Notes on a nanobody against a PqqD family chaperone

The surface covered by this binder joins one strand of the target to the helices and loops beside it, so greasy side chains lie close to charged ones. The target is a PqqD family peptide modification chaperone from Pontixanthobacter, and the sequence shown may be one domain of it. The binder is a nanobody, a single antibody domain. Structures and effects alike were computed, not measured: they are likely but untested predictions from a structural model.

Target sequence: MSAIRKASGEFIETDVDDETIIVSLASGELFSVKETGLAIWKLIDGSRDRGQLITALSAAYSVDETEIAYDIDAFLTDAARAGLLA
Starting nanobody: QVQLQESGGGLVQAGGSLRLSCKASGISLGDHDPTWYRQAPGKERELVALINTEGDTQTVDSVKGRFTISRDNVQNTVYLEMNNLKPEDTAVYYCNAYSPKRGFGYWGQGTQVTVSS

Here is the predicted structure of the unmutated complex.
Amino acid sequence: MSAIRKASGEFIETDVDDETIIVSLASGELFSVKETGLAIWKLIDGSRDRGQLITALSAAYSVDETEIAYDIDAFLTDAARAGLLA
Amino acid sequence: QVQLQESGGGLVQAGGSLRLSCKASGISLGDHDPTWYRQAPGKERELVALINTEGDTQTVDSVKGRFTISRDNVQNTVYLEMNNLKPEDTAVYYCNAYSPKRGFGYWGQGTQVTVSS
Repeated sequence: MSAIRKASGEFIETDVDDETIIVSLASGELFSVKETGLAIWKLIDGSRDRGQLITALSAAYSVDETEIAYDIDAFLTDAARAGLLA
Repeated sequence: QVQLQESGGGLVQAGGSLRLSCKASGISLGDHDPTWYRQAPGKERELVALINTEGDTQTVDSVKGRFTISRDNVQNTVYLEMNNLKPEDTAVYYCNAYSPKRGFGYWGQGTQVTVSS
């Protein structure tokens, strides 16, 4: 499966405390990424497909892969809808 | 495509009332904690009111008793009813919908409220 990539030229991001604020360059829309979503977001660096994200987060947080897969799929859906993934 | 669209802002005299709306498309507000924020010129964006998925509400002390947040799940809309408006309520009001489960939140573009003396 193809590695998941950020659409890095399509947005600006700024870290404030435990949150990342993302601004779409095309639309000017703002998004917030926190908590579980931020952990997922930080692991999207172009080196991991979906299964590799699941494995990495399951290991890092000692959480069952079935549970974390649900969270990852939900996050990826939001990020894709927002135009943040390549 | 997810969109939060604020409306209902405008120019109003002190003591007046406005009702702001935030209509969502592409997500269900019932799965999120809708929040109203505002940002006055030269100030940081501040929380005004929130309503959780169970219907519990909180409002900041400066607007307590004057502002009420509510939601309509059928219309997928959250409201901010603003009464007894004061010049210090002048700001751009923003709708935010954040899902703790998803770790992702959406913001609207804002609607201007201007309260004249």

Numbering runs sequentially along each chain and follows no antibody scheme. In the starting nanobody, CDR3 made most of the contacts. Binder Gly103, Gly105 and framework Trp107 formed backbone-to-backbone hydrogen bonds with target Lys34, Ser32 and Leu30. Between them, Phe104 packed on target Phe31, Val33, Phe75, Asp78 and Leu84. Arg102 formed a salt bridge with target Asp78, Tyr106 a hydrogen bond with the same residue, and Tyr98 a hydrogen bond with target Glu35. In CDR1, the backbone of Gly26 hydrogen-bonded to target Arg81.

Each mutant below was built from the reference, meaning the best-ranked design so far, and compared with it. The first reference was the starting nanobody.

Mutant 1 carried two CDR3 replacements, Pro100→Arg and Phe104→Trp. It ranked worse than the reference, which was kept. Trp104 held every target contact of Phe104 and added Ala79 and Ala82. Position 100 only grazed target Glu35 before and after, while binder Tyr106 lost its packing on target Asp78. The larger tryptophan may have fitted less well, but this pair could not separate the two replacements.

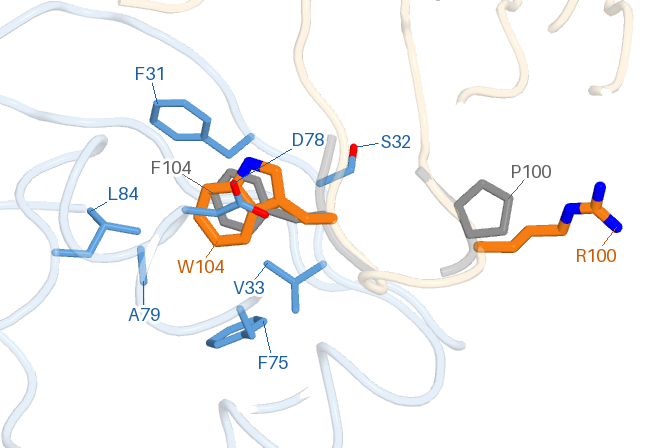
Close-up of Phe104→Trp and Pro100→Arg near target Phe31, Val33, Phe75, Asp78 and Leu84, with the old side chains gray, the new ones orange and the target's residues blue. Throughout, dashed lines are the polar contacts of just the one model drawn; the text counts only contacts that most of the models share.

Mutant 2 carried Gly103→Ala and Gly105→Leu, both in CDR3. It was a far poorer predicted binder, and the reference stood. The two glycines had paired their backbones with target Lys34 and Ser32. The mutant's modelled position was too uncertain for its new contacts to be read. Leucine's bulk, where glycine had no side chain, may have disturbed the pairing.

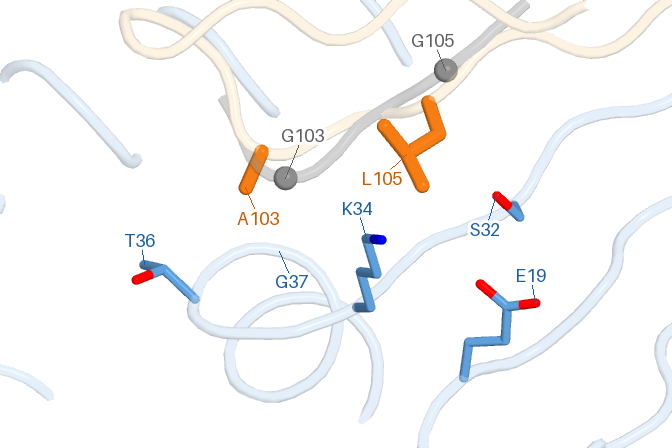
Close-up of Gly105→Leu and Gly103→Ala near target Ser32, Lys34 and Gly37.

Mutant 3 combined Arg102→Tyr with Gly103→Ala in CDR3. By the score it was far inferior, so the reference did not change. Arg102 had packed on target Ala74, hydrogen-bonded to its backbone and formed the salt bridge with target Asp78. No reliable placement was obtained for the mutant. Tyrosine carries no charge to offer Asp78, which may have contributed.

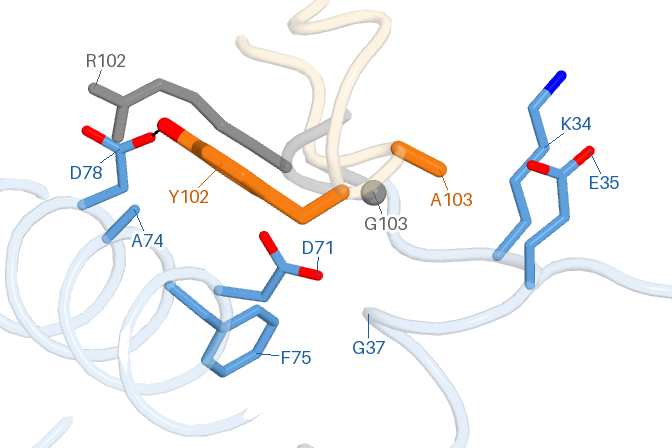
Close-up of Arg102→Tyr and Gly103→Ala near target Lys34, Ala74, Phe75 and Asp78.

Mutant 4 brought together Leu29→Val in CDR1 and Tyr98→Glu, Lys101→Arg and Gly103→Ala in CDR3. It was predicted to impair binding, and the reference was retained. Glu98 gave up Tyr98's contacts with target Lys34 and Glu35 for a salt bridge with Lys34, and Arg101 gained one with target Asp71. However, Ala103 lost the backbone hydrogen bond with Lys34, and binder Arg102 left target Ala74 and Asp78 for Glu35. Position 29 had no steady contact in either design. The losses probably outweighed the new charge pairs.

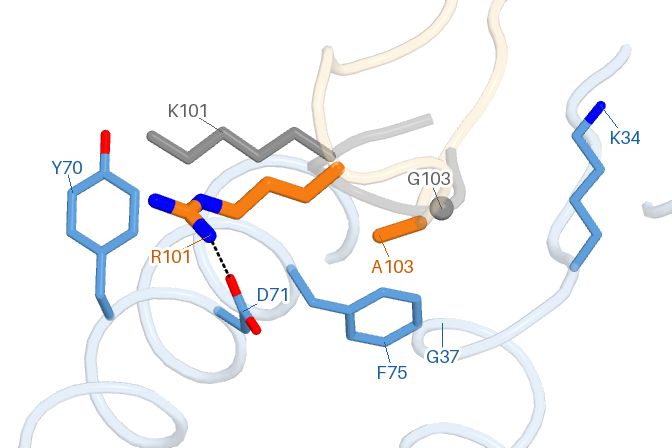
Close-up of Gly103→Ala and Lys101→Arg near target Lys34, Tyr70, Asp71 and Phe75.

Mutant 5 had a single replacement, Gly26→Tyr, in CDR1. It ranked better and became the new reference. Gly26 had made a backbone hydrogen bond to target Arg81, whereas Tyr26 was modelled as merely brushing that residue. The contacts therefore do not explain the gain, although it can be credited to this replacement because nothing else changed.

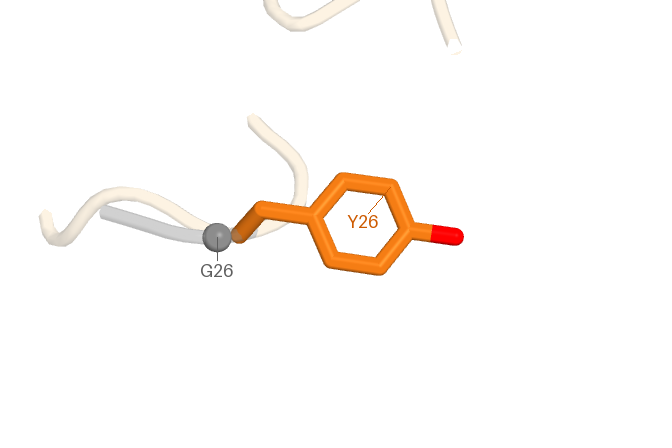
Close-up of Gly26→Tyr, with no target residue close enough to be drawn.

Mutant 6 carried Asn96→Gln, Arg102→Gly, Phe104→Tyr and Gly105→Asp, all in CDR3. It ranked far worse, leaving the reference in place. In the reference, Asn96 made slight contact with target Ser32, Arg102 held target Asp78, Phe104 filled its greasy site and Gly105 paired with the backbone of Ser32. The mutant's own contacts could not be trusted. Glycine has no side chain with which to meet Asp78, a plausible part of the loss.

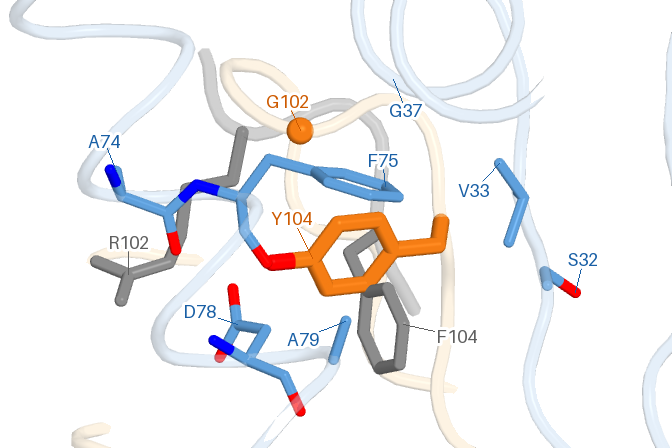
Close-up of Phe104→Tyr and Arg102→Gly, with the mutant laid onto the earlier design's pose, near target Val33, Ala74, Phe75 and Asp78.

Mutant 7 joined Ile27→Val in CDR1 to Tyr98→Asn, Lys101→Ala and Gly103→Asp in CDR3. The combination was predicted to be strongly deleterious, and the reference was kept. Ile27 had touched target Arg81 lightly, Tyr98 had packed on target Lys34 and Glu35, Lys101 had packed on target Tyr70, and Gly103 had paired with Lys34. The new arrangement was not resolved with confidence. The smaller side chains at 98 and 101 may have offered less packing, but no single replacement can be blamed.

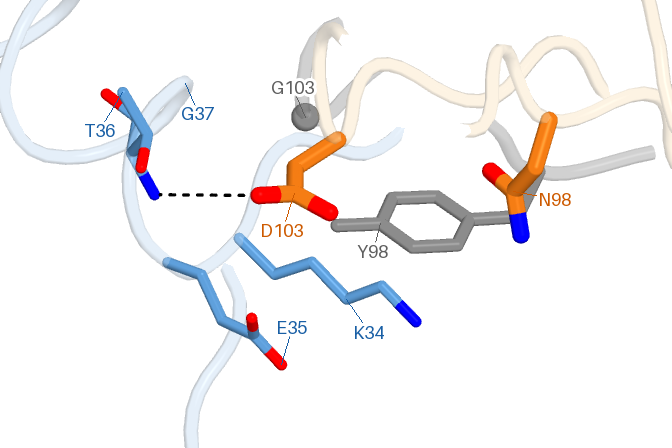
Close-up of Gly103→Asp and Tyr98→Asn near target Lys34, Glu35 and Gly37.

Mutant 8 tested Phe104→Trp in CDR3 by itself. It was far inferior by the score, and the reference remained. Phe104 had packed on target Phe31, Val33, Phe75, Asp78 and Leu84, but the model gave no dependable position for Trp104. The likeliest reading is that this site, well filled by phenylalanine, had little tolerance for a larger ring system.

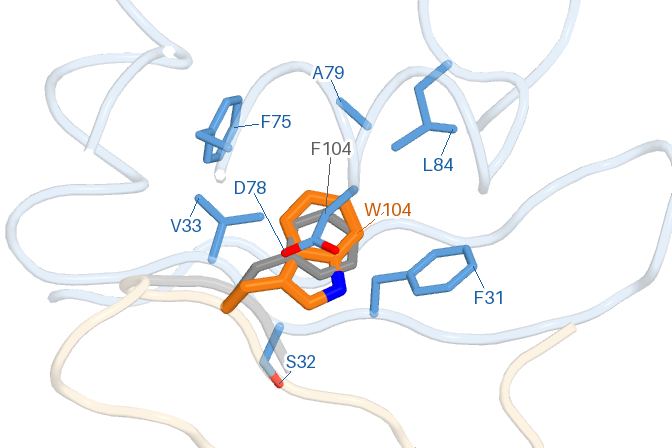
Close-up of Phe104→Trp near target Phe31, Val33, Phe75, Asp78 and Leu84.

Mutant 9 paired Gly103→Asp with Phe104→Tyr in CDR3. It was a much poorer predicted binder, so the reference carried on. The replaced residues had supplied the backbone pairing with target Lys34 and the packing on target Phe31, Val33, Phe75, Asp78 and Leu84. Their substitutes could not be placed reliably. Tyrosine adds a polar hydroxyl in mostly greasy surroundings, which may have counted against it.

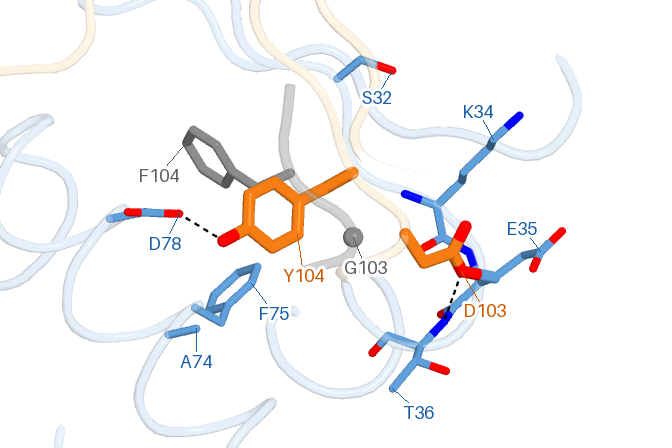
Close-up of Phe104→Tyr and Gly103→Asp near target Lys34, Ala74, Phe75 and Asp78.

Mutant 10 changed two neighbors in CDR3, Phe104→Leu and Gly105→Leu. It ranked far worse, and the reference was unchanged. Phe104 had been the main greasy contact, and Gly105 had paired its backbone with target Ser32. Again the model was unsure how the mutant would sit. Leucine is greasy but lacks an aromatic ring, so it may have filled the site at 104 less well.

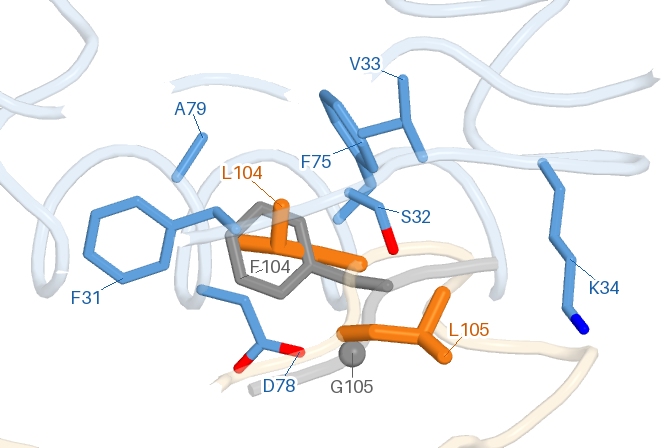
Close-up of Phe104→Leu and Gly105→Leu near target Phe31, Ser32, Val33, Phe75 and Asp78.

Mutant 11 carried Lys101→Tyr, Gly103→Ser, Phe104→Leu and Tyr106→Asn, all in CDR3. A large loss of binding was predicted, and the reference held. Lys101 had packed on target Tyr70, Gly103 had paired with target Lys34, and Tyr106 had packed on target Phe31 and Asp78 while hydrogen-bonding to Asp78. No trustworthy contacts were available for the mutant. Losing the aromatic rings at 104 and 106 together may have been costly.

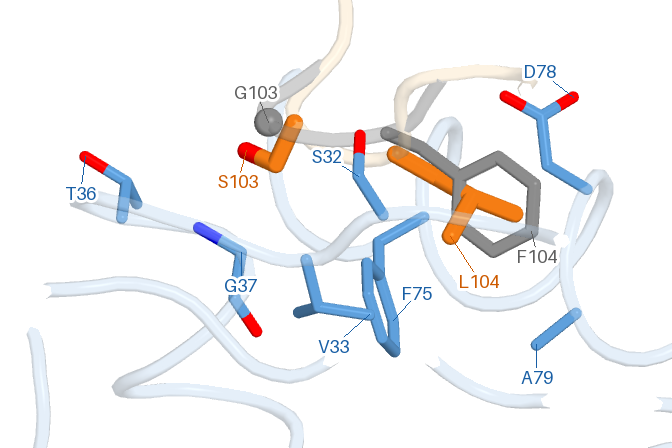
Close-up of Phe104→Leu and Gly103→Ser near target Ser32, Val33, Phe75 and Asp78.

Mutant 12 combined Tyr98→Arg and Arg102→Tyr in CDR3. It was predicted to be neutral, ranking about level with the reference, which was not replaced. Arg98 formed a salt bridge with target Glu19 and a hydrogen bond with target Ser32, but lay close to like-charged target Lys34. Tyr102 exchanged the salt bridge with target Asp78 for a hydrogen bond, paired its backbone with target Gly37 and packed on target Asp71, Ala74, Phe75 and Asp78. Binder His32 gained a hydrogen bond to Asp78, while Lys101 lost its packing on target Tyr70. Gains and losses may have roughly cancelled.

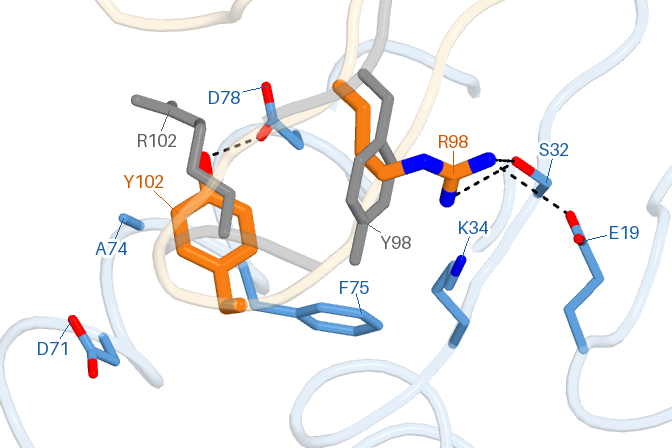
Close-up of Arg102→Tyr and Tyr98→Arg near target Glu19, Lys34, Ala74, Phe75 and Asp78.

Mutant 13 carried four CDR3 replacements: Ser99→Arg, Lys101→Arg, Arg102→Ser and Gly103→Ala. It was superior by the score and became the reference. Arg99, where serine had made no steady contact, took up the salt bridge with target Asp78, and Arg101 formed one with target Asp71. Ser102 paired its backbone with target Gly37, and Ala103 kept the pairing with target Lys34. Binder Tyr98 turned from target Glu35 to Glu19 and Ser32. Two arginines facing acidic residues may have helped, though the four changes were not tested apart.

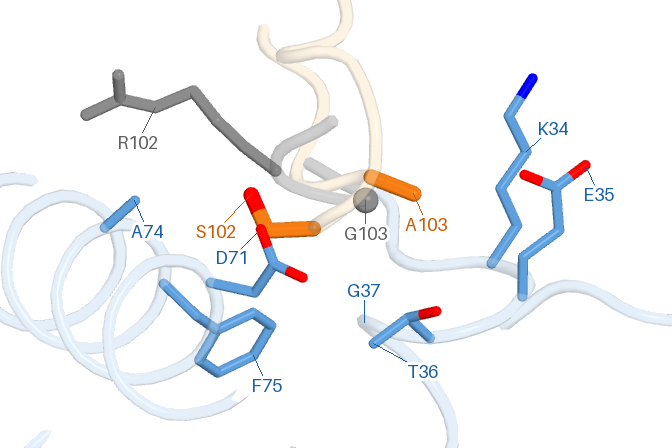
Close-up of Arg102→Ser and Gly103→Ala near target Lys34, Gly37, Asp71 and Phe75.

Mutant 14 placed two tyrosines in CDR3, Ala103→Tyr and Gly105→Tyr. It was a poorer predicted binder than the reference, which stayed. Both positions kept their backbone pairing, with target Lys34 and Ser32, and the new rings packed on Lys34, Glu35 and Ser32. Elsewhere, binder Gln3 lost packing on target Glu29, Ile27 lost packing on target Arg81, and Tyr98 lost its hydrogen bond to target Glu19. The added bulk may have displaced these neighbors.

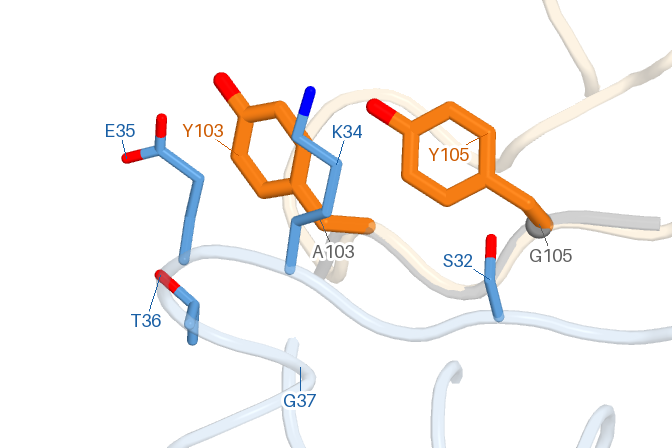
Close-up of Ala103→Tyr and Gly105→Tyr near target Ser32, Lys34 and Glu35.

Mutant 15 carried Tyr98→Glu and Gly105→Ser in CDR3. It ranked better and took over as the reference. Glu98 gave up Tyr98's contacts with target Glu19 and Ser32 for a salt bridge with target Lys34. Ser105 preserved the backbone pairing with Ser32. Binder Arg99 no longer sat close to like-charged target Arg81, while framework Gln109 lost a hydrogen bond to the backbone of target Gly28. Placing a negative charge opposite Lys34 may have helped, but the pair shares the credit.

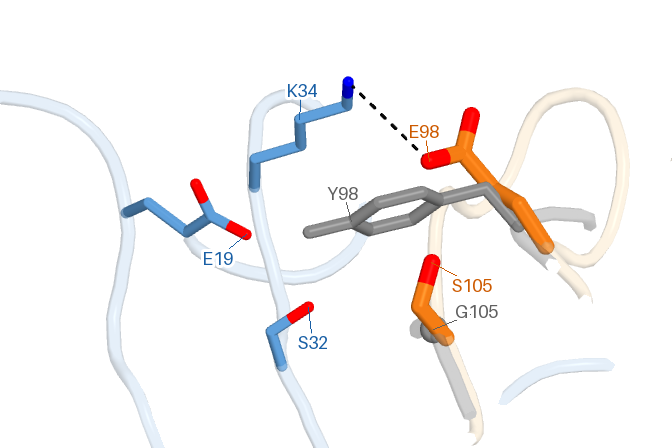
Close-up of Tyr98→Glu and Gly105→Ser near target Glu19, Ser32 and Lys34.

Mutant 16 joined Tyr26→Gly and Gly30→Arg in CDR1 to Arg99→Thr and Ser102→Tyr in CDR3. It was predicted to impair binding, and the reference was kept. Tyr26, which in this reference packed on target Arg81 and made a backbone hydrogen bond to it, gave way to a glycine in slight contact. Thr99 replaced the salt bridge with target Asp78 by a hydrogen bond. Tyr102 added packing on target Thr36, Ala74, Phe75 and Asp78, but binder Arg101 lost its hydrogen bond to the backbone of target Glu67. Arg30 found no steady partner. The extra tyrosine contacts apparently did not repay the losses.

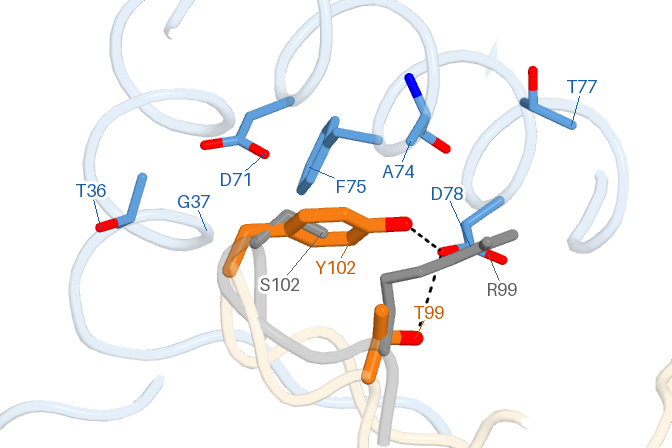
Close-up of Ser102→Tyr and Arg99→Thr near target Asp71, Ala74, Phe75 and Asp78.

Mutant 17 had Tyr26→Gly in CDR1 and Arg99→Asn in CDR3. It ranked worse, so the reference remained. Gly26 again touched target Arg81 only slightly, and Asn99 kept a hydrogen bond to target Asp78 but not the salt bridge. Binder Ser102 shifted its packing from target Asp71 to Ala74 and Phe75. Asparagine is uncharged, so a weaker attraction to Asp78 may be part of the explanation.

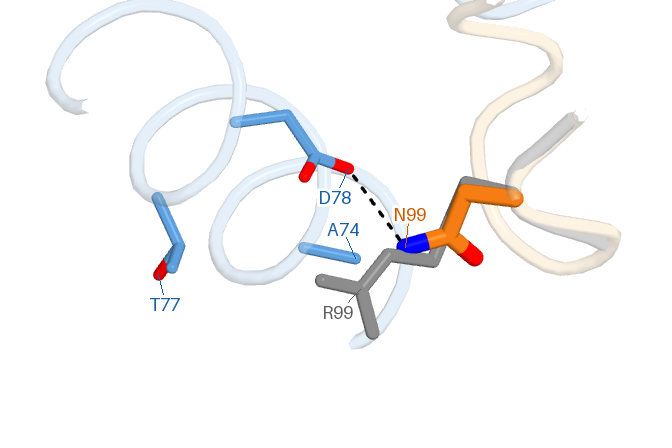
Close-up of Arg99→Asn near target Ala74, Thr77 and Asp78.

Mutant 18 carried Tyr26→His in CDR1 and Glu98→Thr in CDR3. No real change was predicted, and the reference was not replaced. His26 kept the backbone hydrogen bond to target Arg81 but not the packing. Thr98 made no steady contact, so the salt bridge with target Lys34 disappeared. The contacts alone do not show why these losses carried no visible penalty.

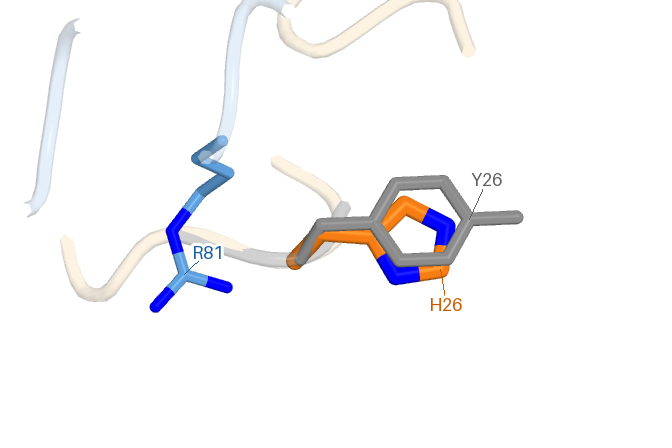
Close-up of Tyr26→His near target Arg81.

Mutant 19 paired Tyr26→Ser with Pro34→Asn, both in CDR1. It was predicted to improve binding and became the reference. Ser26 hydrogen-bonded to target Arg81 in place of Tyr26's backbone hydrogen bond and packing. Binder Tyr106 gained packing and a hydrogen bond on Arg81, although Arg99 again came close to that like charge. Position 34 had no steady contact before or after. The new polar contacts with Arg81 may have contributed, but the share of each replacement is unknown.

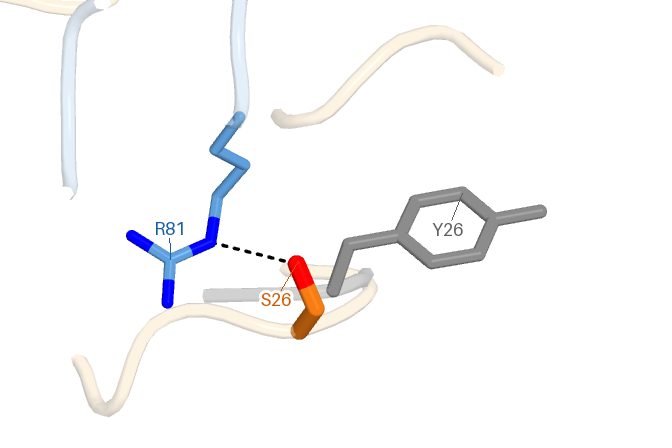
Close-up of Tyr26→Ser near target Arg81.

Mutant 19 was the best design overall and ranked far better than the starting nanobody.

Final nanobody: QVQLQESGGGLVQAGGSLRLSCKASSISLGDHDNTWYRQAPGKERELVALINTEGDTQTVDSVKGRFTISRDNVQNTVYLEMNNLKPEDTAVYYCNAERPRSAFSYWGQGTQVTVSS

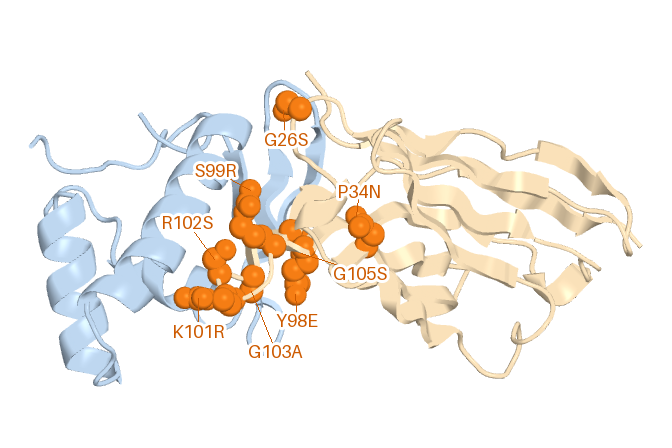
The whole final complex, with the target pale blue, the binder pale orange and the side chains that differ from the start shown as orange spheres.

What this target wants from a binder, according to the predictions, is first an aromatic anchor. They favored phenylalanine at 104, against target Phe31, Val33, Phe75 and Leu84. Tryptophan ranked far worse there even alone; tyrosine and leucine also did badly, though only in company. Tyr106 served target Phe31, Asp78 and finally Arg81, and its one replacement, asparagine, came in a poor combination.

The second need is backbone pairing with the target strand and the loop after it, through positions 103, 105 and 107. Small residues were favored at the first two: the best design had Ala103 and Ser105. Alanine at 103 was no guarantee, since it also appeared in three poorer mutants. Tyrosine at both positions together, and aspartate or leucine in combinations, are best avoided.

The third is charge matching. The predictions favored Arg99 facing target Asp78 and Arg101 facing target Asp71 and Glu67, with the small Ser102 between them. Arg101 also occurred in a poorer mutant, so context matters. Glu98 suited target Lys34, but its value is less certain: it appeared in both a poorer and a better mutant, and losing it alongside a change at 26 cost nothing visible.

Finally, position 26 favored a side chain over glycine near target Arg81. Tyrosine helped by itself, and serine ranked better still, but only together with Asn34.